The target was a beta/gamma crystallin 'Greek key' domain-containing protein from Flavobacteriaceae.

Target sequence: MKSVIILFVVFMSLSFTMEKDNHLKVNNTQKLDTCDFNGKKLYGKIQFVEFANQADIKVQIVNSFPDLKVQFVESFPDKCGEWQVVEFANQADLKVYVTESFPDIKIQTVGSFPGLP

Starting minibinder: QAYTLEEIKRRLRRKLGENFTITRRDNTAYFRFTYRGRTYRARGAYESSDDDNVIAIGYGRNPRLFLRILREAAQ

Folding the sequences together gives this model.
């Protein structure tokens, strides 16, 4: 009787551990399900801003494992990750602050194939 | 506006002599420069990992001064 209870508790613990190991981690490390942040498209006319409190989003520029691949374009920034840099806020669809501390997302600048990874 | 790193260096030397540094971390360019006795900073983004084209000059502490220096140094 007591040995069966001990085996059941160990089995339940093992099953719980296996279930956790079988589930993909879906949490804060997956920042983007769509090409949007707080209701703003992550493409279009982009102003880089001097201070974080002016920005719609904070980004870190990285070489690997980005949340978004960004291609700079001269015109027609109409697909996910296509950024046309503009100088003035009244021209911009999205205001971006670049930082290495507490970014909202990581971006990688690319020559082709922008968008979600 | 895209600039090659060599074009940026050429323009900065023309306006500032040797009074600047450019460093790269990942796809970010970090500019430090001395202009009329004061030190300023600006940043840019490299277009990709595979080249030295800087395209998104427009952030950091003094992006507008930096861009003005680059434009004034054009031939």
């Amino acid at each position: 009787m007591k040995s069966v209870i001990i085996l059941f508790v160990v089995f339940m613990s093992l099953s719980f551990t296996m279930e956790k190991d079988n589930h993909l981690k879906v949490n804060n490390t997956q920042k983007l399900d769509t090409c949007d942040f707080n209701g703003k498209k992550l493409y279009g006319k982009i102003q880089f801003v001097e201070f974080a409190n002016q920005a719609d989003i904070k980004v870190q520029i990285v070489n690997s494992f980005p949340d978004l691949k960004v291609q700079f374009v001269e015109s027609f920034p109409d697909k996910c990750g296509e950024w046309q840099v503009v100088e003035f806020a009244n021209q911009a669809d999205l205001k971006v602050y670049v930082t290495e501390s507490f970014p909202d997302i990581k971006i990688q600048t690319v020559g082709s194939f922008p968008g979600l990874p | 506006q895209a600039y090659t790193l060599e074009e940026i260096k050429r323009r900065l030397r023309r306006k500032l002599g040797e009074n600047f540094t450019i460093t790269r971390r990942d796809n970010t360019a970090y500019f430090r420069f001395t202009y009329r006795g004061r030190t300023y900073r600006a940043r840019g983004a490299y277009e990709s990992s595979d080249d030295d084209n800087v395209i998104a000059i427009g952030y950091g502490r003094n992006p507008r001064l930096f861009l003005r220096i680059l434009r004034e140094a054009a031939q």

All structures and binding effects here were computed, and none were measured.

## Variant 1

N27I with Y46F left the binder's predicted hold on the target far looser than the starting design's. Binder loop residue Asn27 had hydrogen-bonded to target Thr109, including its backbone, which an isoleucine side chain cannot do. Binder Tyr46 had bonded to the same threonine through its own backbone, which phenylalanine could still do. That made N27I the likelier culprit, but the variant could not be placed reliably on the target.

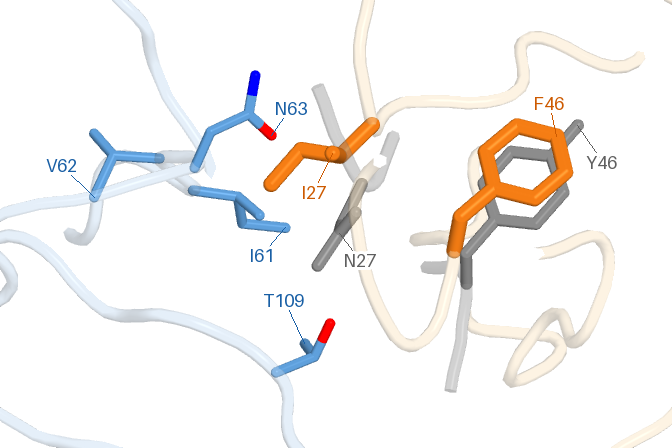
N27I and Y46F near target Ile61, Val62, Asn63 and Thr109, with old side chains gray, new ones orange and target residues blue. These views use one predicted model apiece and draw its polar contacts as dashes; some don't hold up in repeat predictions, and the text doesn't count them.

## Variant 2

Built from the starting design, the A45G, I55Y, A56L variant was predicted to be much the weaker binder. All three original residues had rested against target Phe72, and binder Ala56 also met target Phe48. No dependable binding position emerged. Glycine may have loosened the binder's third strand, or the two larger side chains may have crowded the target's rings.

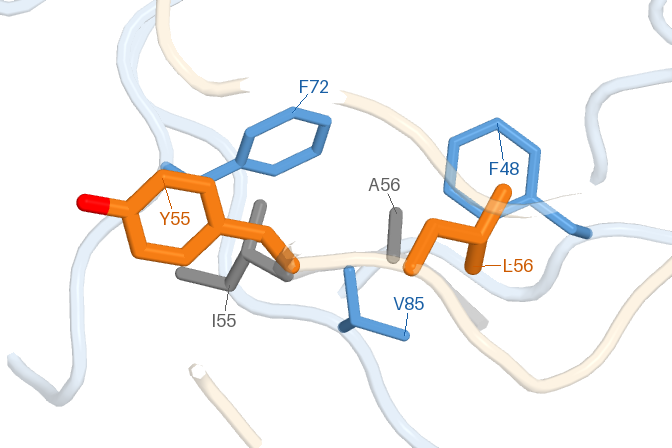
I55Y and A56L, laid onto the earlier pose, near target Phe48, Phe72 and Val85.

## Variant 3

For the modelled complex, D26T, N27D and G60S were a strongly affinity-reducing change. Binder Asp26 and Asn27 had tied their loop to target Asn63 and Thr109 with hydrogen bonds, while binder Gly60 only grazed target Glu50. Aspartate lacks asparagine's donor group and threonine differs from aspartate in shape and charge, so those ties may have suffered. The new complex was too uncertain to check.

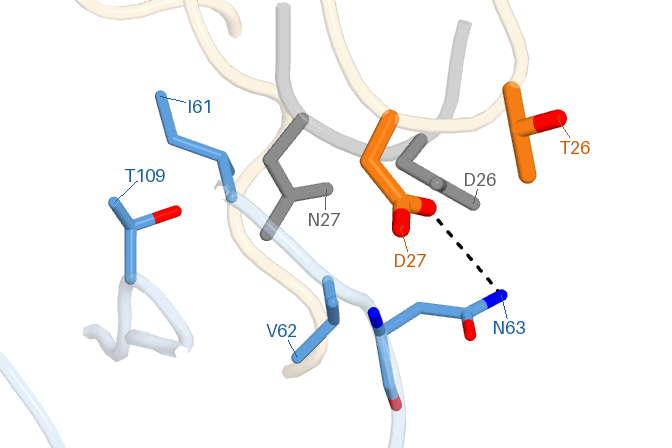
N27D and D26T near target Val62, Asn63 and Thr109.

## Variant 4

The A45P, S49G, Y59F variant's predicted grip was far looser than the starting design's. Binder Ala45 had sat against target Phe72, and binder Tyr59 against target Phe48 and Val98, whereas binder Ser49 made only glancing contacts. Proline fits poorly in most strands and was a reasonable suspect, though there was no trustworthy arrangement to inspect.

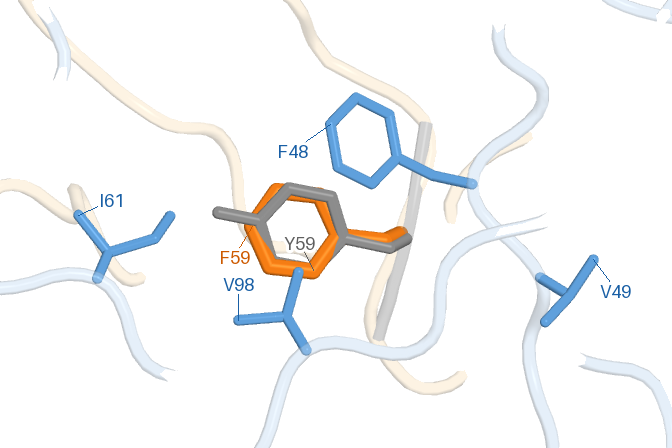
Y59F, laid onto the earlier pose, near target Phe48, Ile61 and Val98.

## Variant 5

With S48L, V54I and A56P, predicted binding weakened. Binder Ser48 had leaned on target Val110, but leucine only brushed target Asn63. Proline in the binder's fourth strand lost alanine's contacts with target Phe48 and Phe72, and binder position 54 stayed off the interface. The binder shifted, bringing its Ile57 onto target Phe48 but losing contacts from its Asp26 and Asn27, apparently a poor trade.

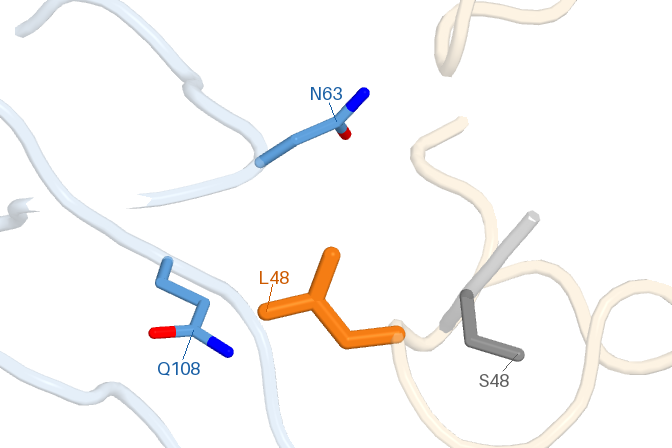
S48L near target Asn63 and Gln108, with the old binder laid onto the new pose.

## Variant 6

D26T, R43V and A45E were expected to leave the binder far less able to bind. Binder Asp26 had bonded to target Asn63, and binder Arg43 had only skimmed target Val98. A45E put a charge where alanine had met target Phe72, a plausible penalty on a nonpolar surface, although the new contacts could not be established. The starting design remained the current lead.

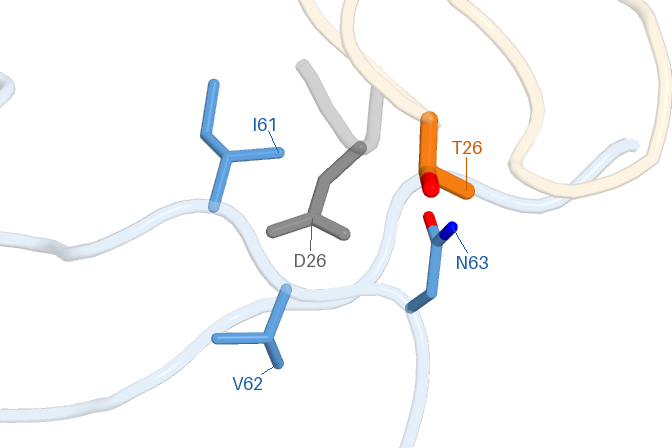
D26T, laid onto the earlier pose, near target Ile61, Val62 and Asn63.

## Variant 7

N27L, A45I and I57A left the predicted hold far tighter than the current lead's. Binder Leu27 exchanged asparagine's hydrogen bonds for packing against target Ile61, Gln108 and Thr109. Binder Ile45 reached target Phe48, Ile61 and Phe72, where alanine had reached only Phe72. Binder Ala57 met target Phe48, whereas isoleucine had found no steady partner.

The binder shifted and gave up some contacts, including its Tyr59 against target Phe48. Fuller coverage of the hydrophobic patch probably outweighed those losses, but no single swap could be credited. All three were carried forward.

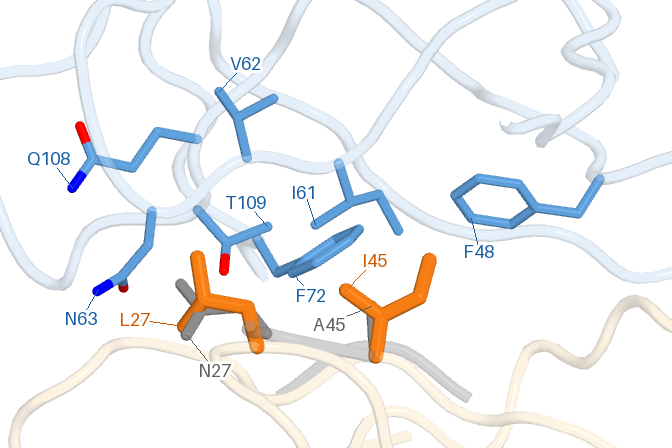
N27L and A45I near target Phe48, Ile61, Phe72, Gln108 and Thr109.

## Variant 8

The T28I, V54T, R61A variant, built from that new lead, was predicted to be the stronger binder. The swapped residues' contacts did not explain why. Before and after, binder position 28 grazed target Ile61, binder position 61 grazed target Glu50, and binder position 54 had no lasting contact. The pose moved again, taking binder Leu27 from target Gln108 and Thr109 to Val62 and Asn63, and putting binder Asp26 near the like-charged target Glu100. This became the current lead.

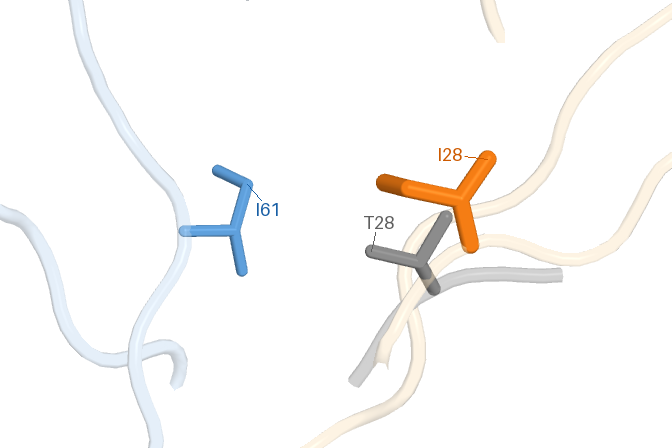
T28I beside target Ile61.

## Variant 9

R11Y, Y46F and A61R were an affinity-neutral change in the modelled complex. Binder position 11, in the first helix, stayed off the target, and the restored Arg61 only brushed target Glu50, as alanine had. Binder Phe46 made a backbone hydrogen bond to target Thr109, which tyrosine had touched only lightly in the current lead. None of these side chains seemed to contribute much, and the swaps were not kept.

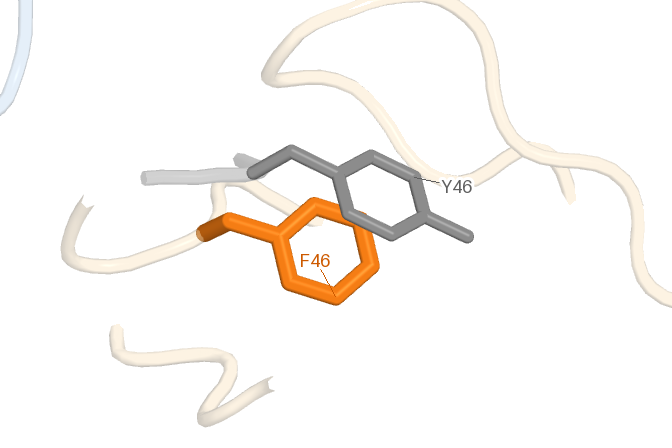
Y46F, with no target residue close enough to draw.

## Variant 10

The L27N, E47S, A61R variant's computed grip was looser than the current lead's. Binder Asn27 regained a hydrogen bond to target Thr109 but lost leucine's packing along target Ile61, Val62 and Asn63. Binder Glu47 had lain against target Thr109 and Val110 and bonded to the backbone of target Gly111, while serine made backbone bonds to the first two. Losing leucine's nonpolar contact was a plausible cause, though E47S may have shared the blame.

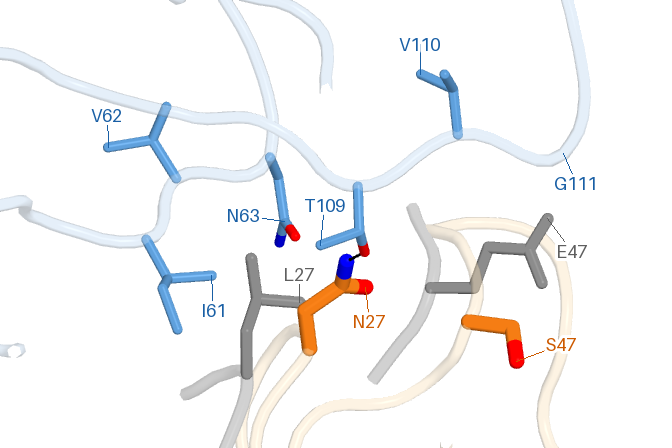
L27N and E47S near target Ile61 to Asn63 and Thr109 to Gly111.

## Variant 11

With A2F and G58I, predicted binding improved. Near the binder's N terminus, Ala2 had scarcely reached target Glu74, whereas phenylalanine lay across target Phe72, Val73 and Glu74. Binder Ile58 lost glycine's faint contact with target Phe48. Elsewhere, binder Asp26 moved from target Glu100 back to Asn63, and binder Ile45 regained target Phe72. The added ring may have helped, or isoleucine may have steadied the fourth strand. Both swaps joined the current lead.

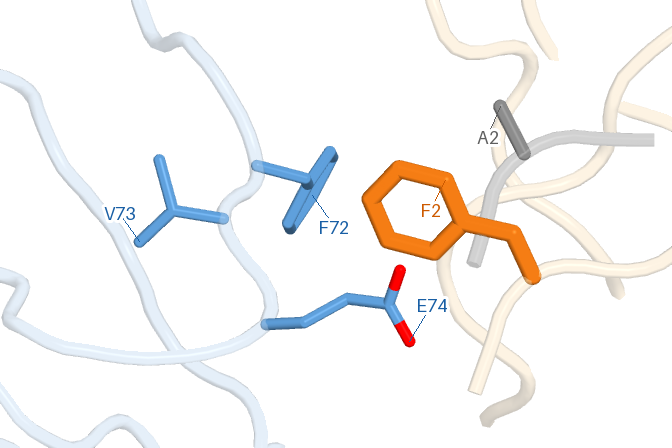
A2F near target Phe72, Val73 and Glu74.

## Variant 12

F2V and Y46E were expected to leave the binder about as able to bind as before. Binder Val2 kept only a light touch on target Glu74, and binder Glu46 lost tyrosine's backbone bond to target Thr109. A new backbone bond from binder Gln1 to target Glu74 may have compensated. Still, the result cast doubt on binder Phe2 as the sole source of the previous gain. The current lead stood.

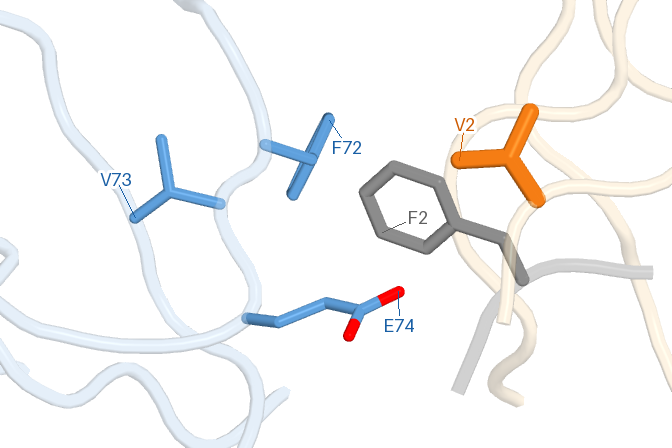
F2V near target Phe72, Val73 and Glu74.

## Variant 13

F2D, I45W and S48T left the modelled hold far looser than the current lead's. Binder Asp2 lost phenylalanine's contacts, and binder Thr48 engaged target Thr109 instead of Val110. Binder Trp45 kept isoleucine's partners and added target Trp83, Ile107 and Thr109, yet nearby binder Glu47 lost its backbone bonds to target Thr109 and Val110. The bulky indole may have pried those backbones apart, so touching more of the target need not mean fitting it better.

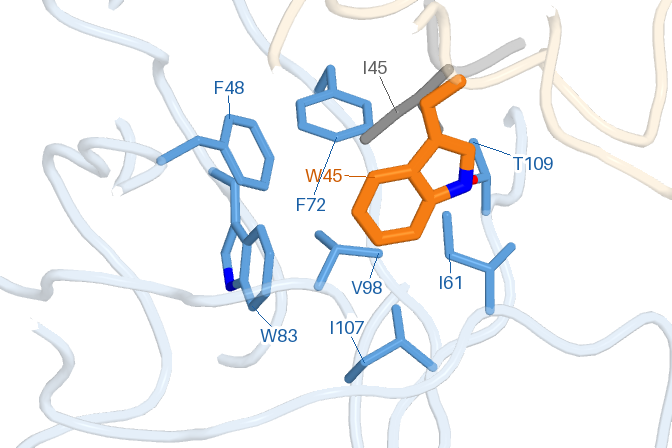
I45W among target Phe48, Ile61, Phe72, Trp83, Ile107 and Thr109.

## Variant 14

Made from the same lead, the F2M, L27D, A61R variant was predicted to be a much weaker binder. Binder Met2 found no steady contact, and binder Arg61 remained marginal. Binder Asp27 still touched target Ile61, as leucine had, but brought a negative charge close to target Glu100. The pose shifted, separating binder Asp26 from target Asn63 and binder Ile28 from target Ile61. Charge repulsion and lost nonpolar surface were likely contributors.

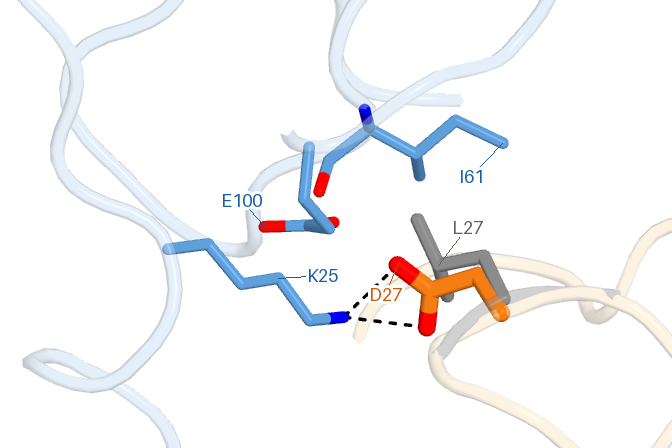
L27D near target Lys25, Ile61 and Glu100, with the old binder laid onto the new pose.

## Variant 15

Y46F with A61R was computed to be an affinity-neutral change. Binder Phe46 kept the backbone bond to target Thr109, which needs no hydroxyl, and binder position 61 grazed target Glu50 either way. In hindsight, this pointed toward N27I for the loss in variant 1, and toward T28I or V54T for the gain in variant 8, although the backgrounds differed. Neither swap was kept.

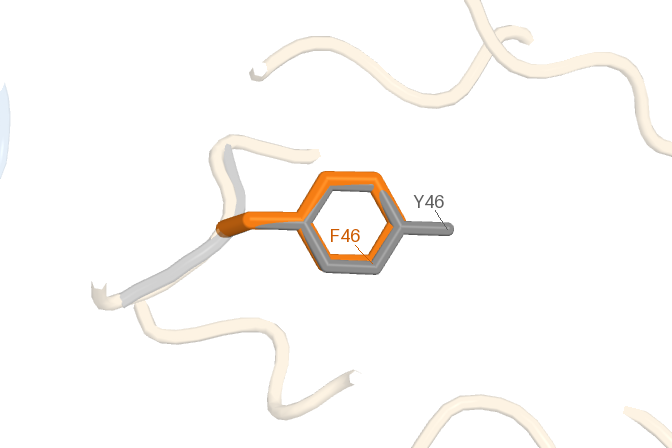
Y46F, with no target residue near enough to be shown.

## Variant 16

The S48W, Y59F variant's predicted grip was looser than the current lead's. Binder Trp48 left serine's place against target Val110, settled against target Asn63 and Gln108, and bonded to the backbones of target Asn63 and Thr109. Binder Phe59 kept tyrosine's contacts with target Phe48 and Val98. Meanwhile, binder Asp26 lost its bond to target Asn63 and approached target Glu100, and binder Phe2 slipped off target Val73 and Glu74. Tryptophan may have displaced more than it added, though Y59F was not tested alone.

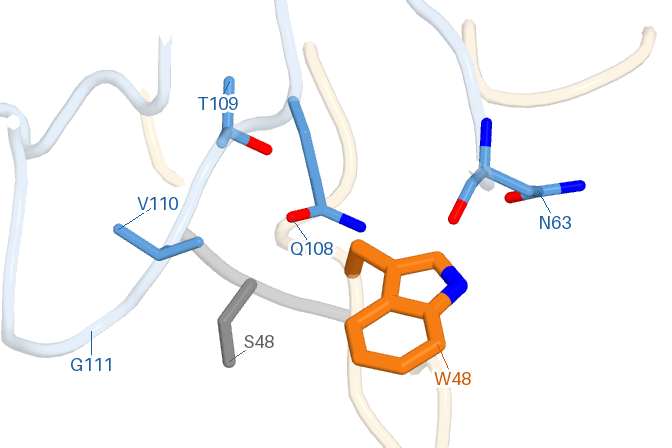
S48W near target Asn63, Gln108, Thr109 and Val110.

## The resulting design

The best design overall was variant 11, predicted to bind far better than the start. It carried A2F, N27L, T28I, A45I, V54T, I57A, G58I and R61A.

Final sequence: QFYTLEEIKRRLRRKLGENFTITRRDLIAYFRFTYRGRTYRARGIYESSDDDNTIAAIYGANPRLFLRILREAAQ

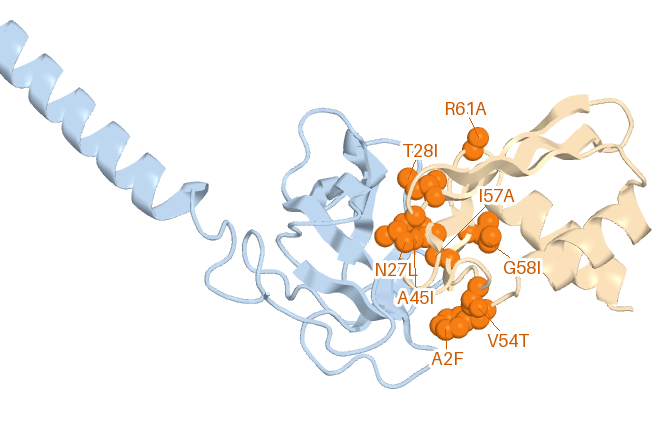
The final complex, with the target pale blue, the binder pale orange and side chains that differ from the start as orange spheres.

The predictions favored nonpolar cover for target Phe48, Ile61, Phe72 and Val98. On the binder, that meant a medium-sized aliphatic residue at 45, Leu27 and Ile28 against target Ile61, small alanines at 56 and 57, and an aromatic ring at 59. Binder Phe2 extended this cover, though valine was tolerated alongside Y46E.

They also favored polar contacts around that patch. The backbone of binder residues 46 and 47 bonded to target Thr109 and Val110, with a small serine beside them at 48, and the side chain at 46 seemed to matter little. Binder Asp26 bonded to target Asn63. Binder Arg25 and Arg64 formed salt bridges with target Glu100 and Glu87, respectively, though neither was ever swapped.

Since every variant combined swaps, the things to avoid remained inferences. On the binder, the predictions disfavored proline at strand positions 45 and 56, glycine, glutamate or tryptophan at 45, aspartate at 27 and bulky residues at 48. Nonpolar character alone was no guarantee, as isoleucine at 27 appeared in a large predicted loss and leucine, with different partners, in a large predicted gain.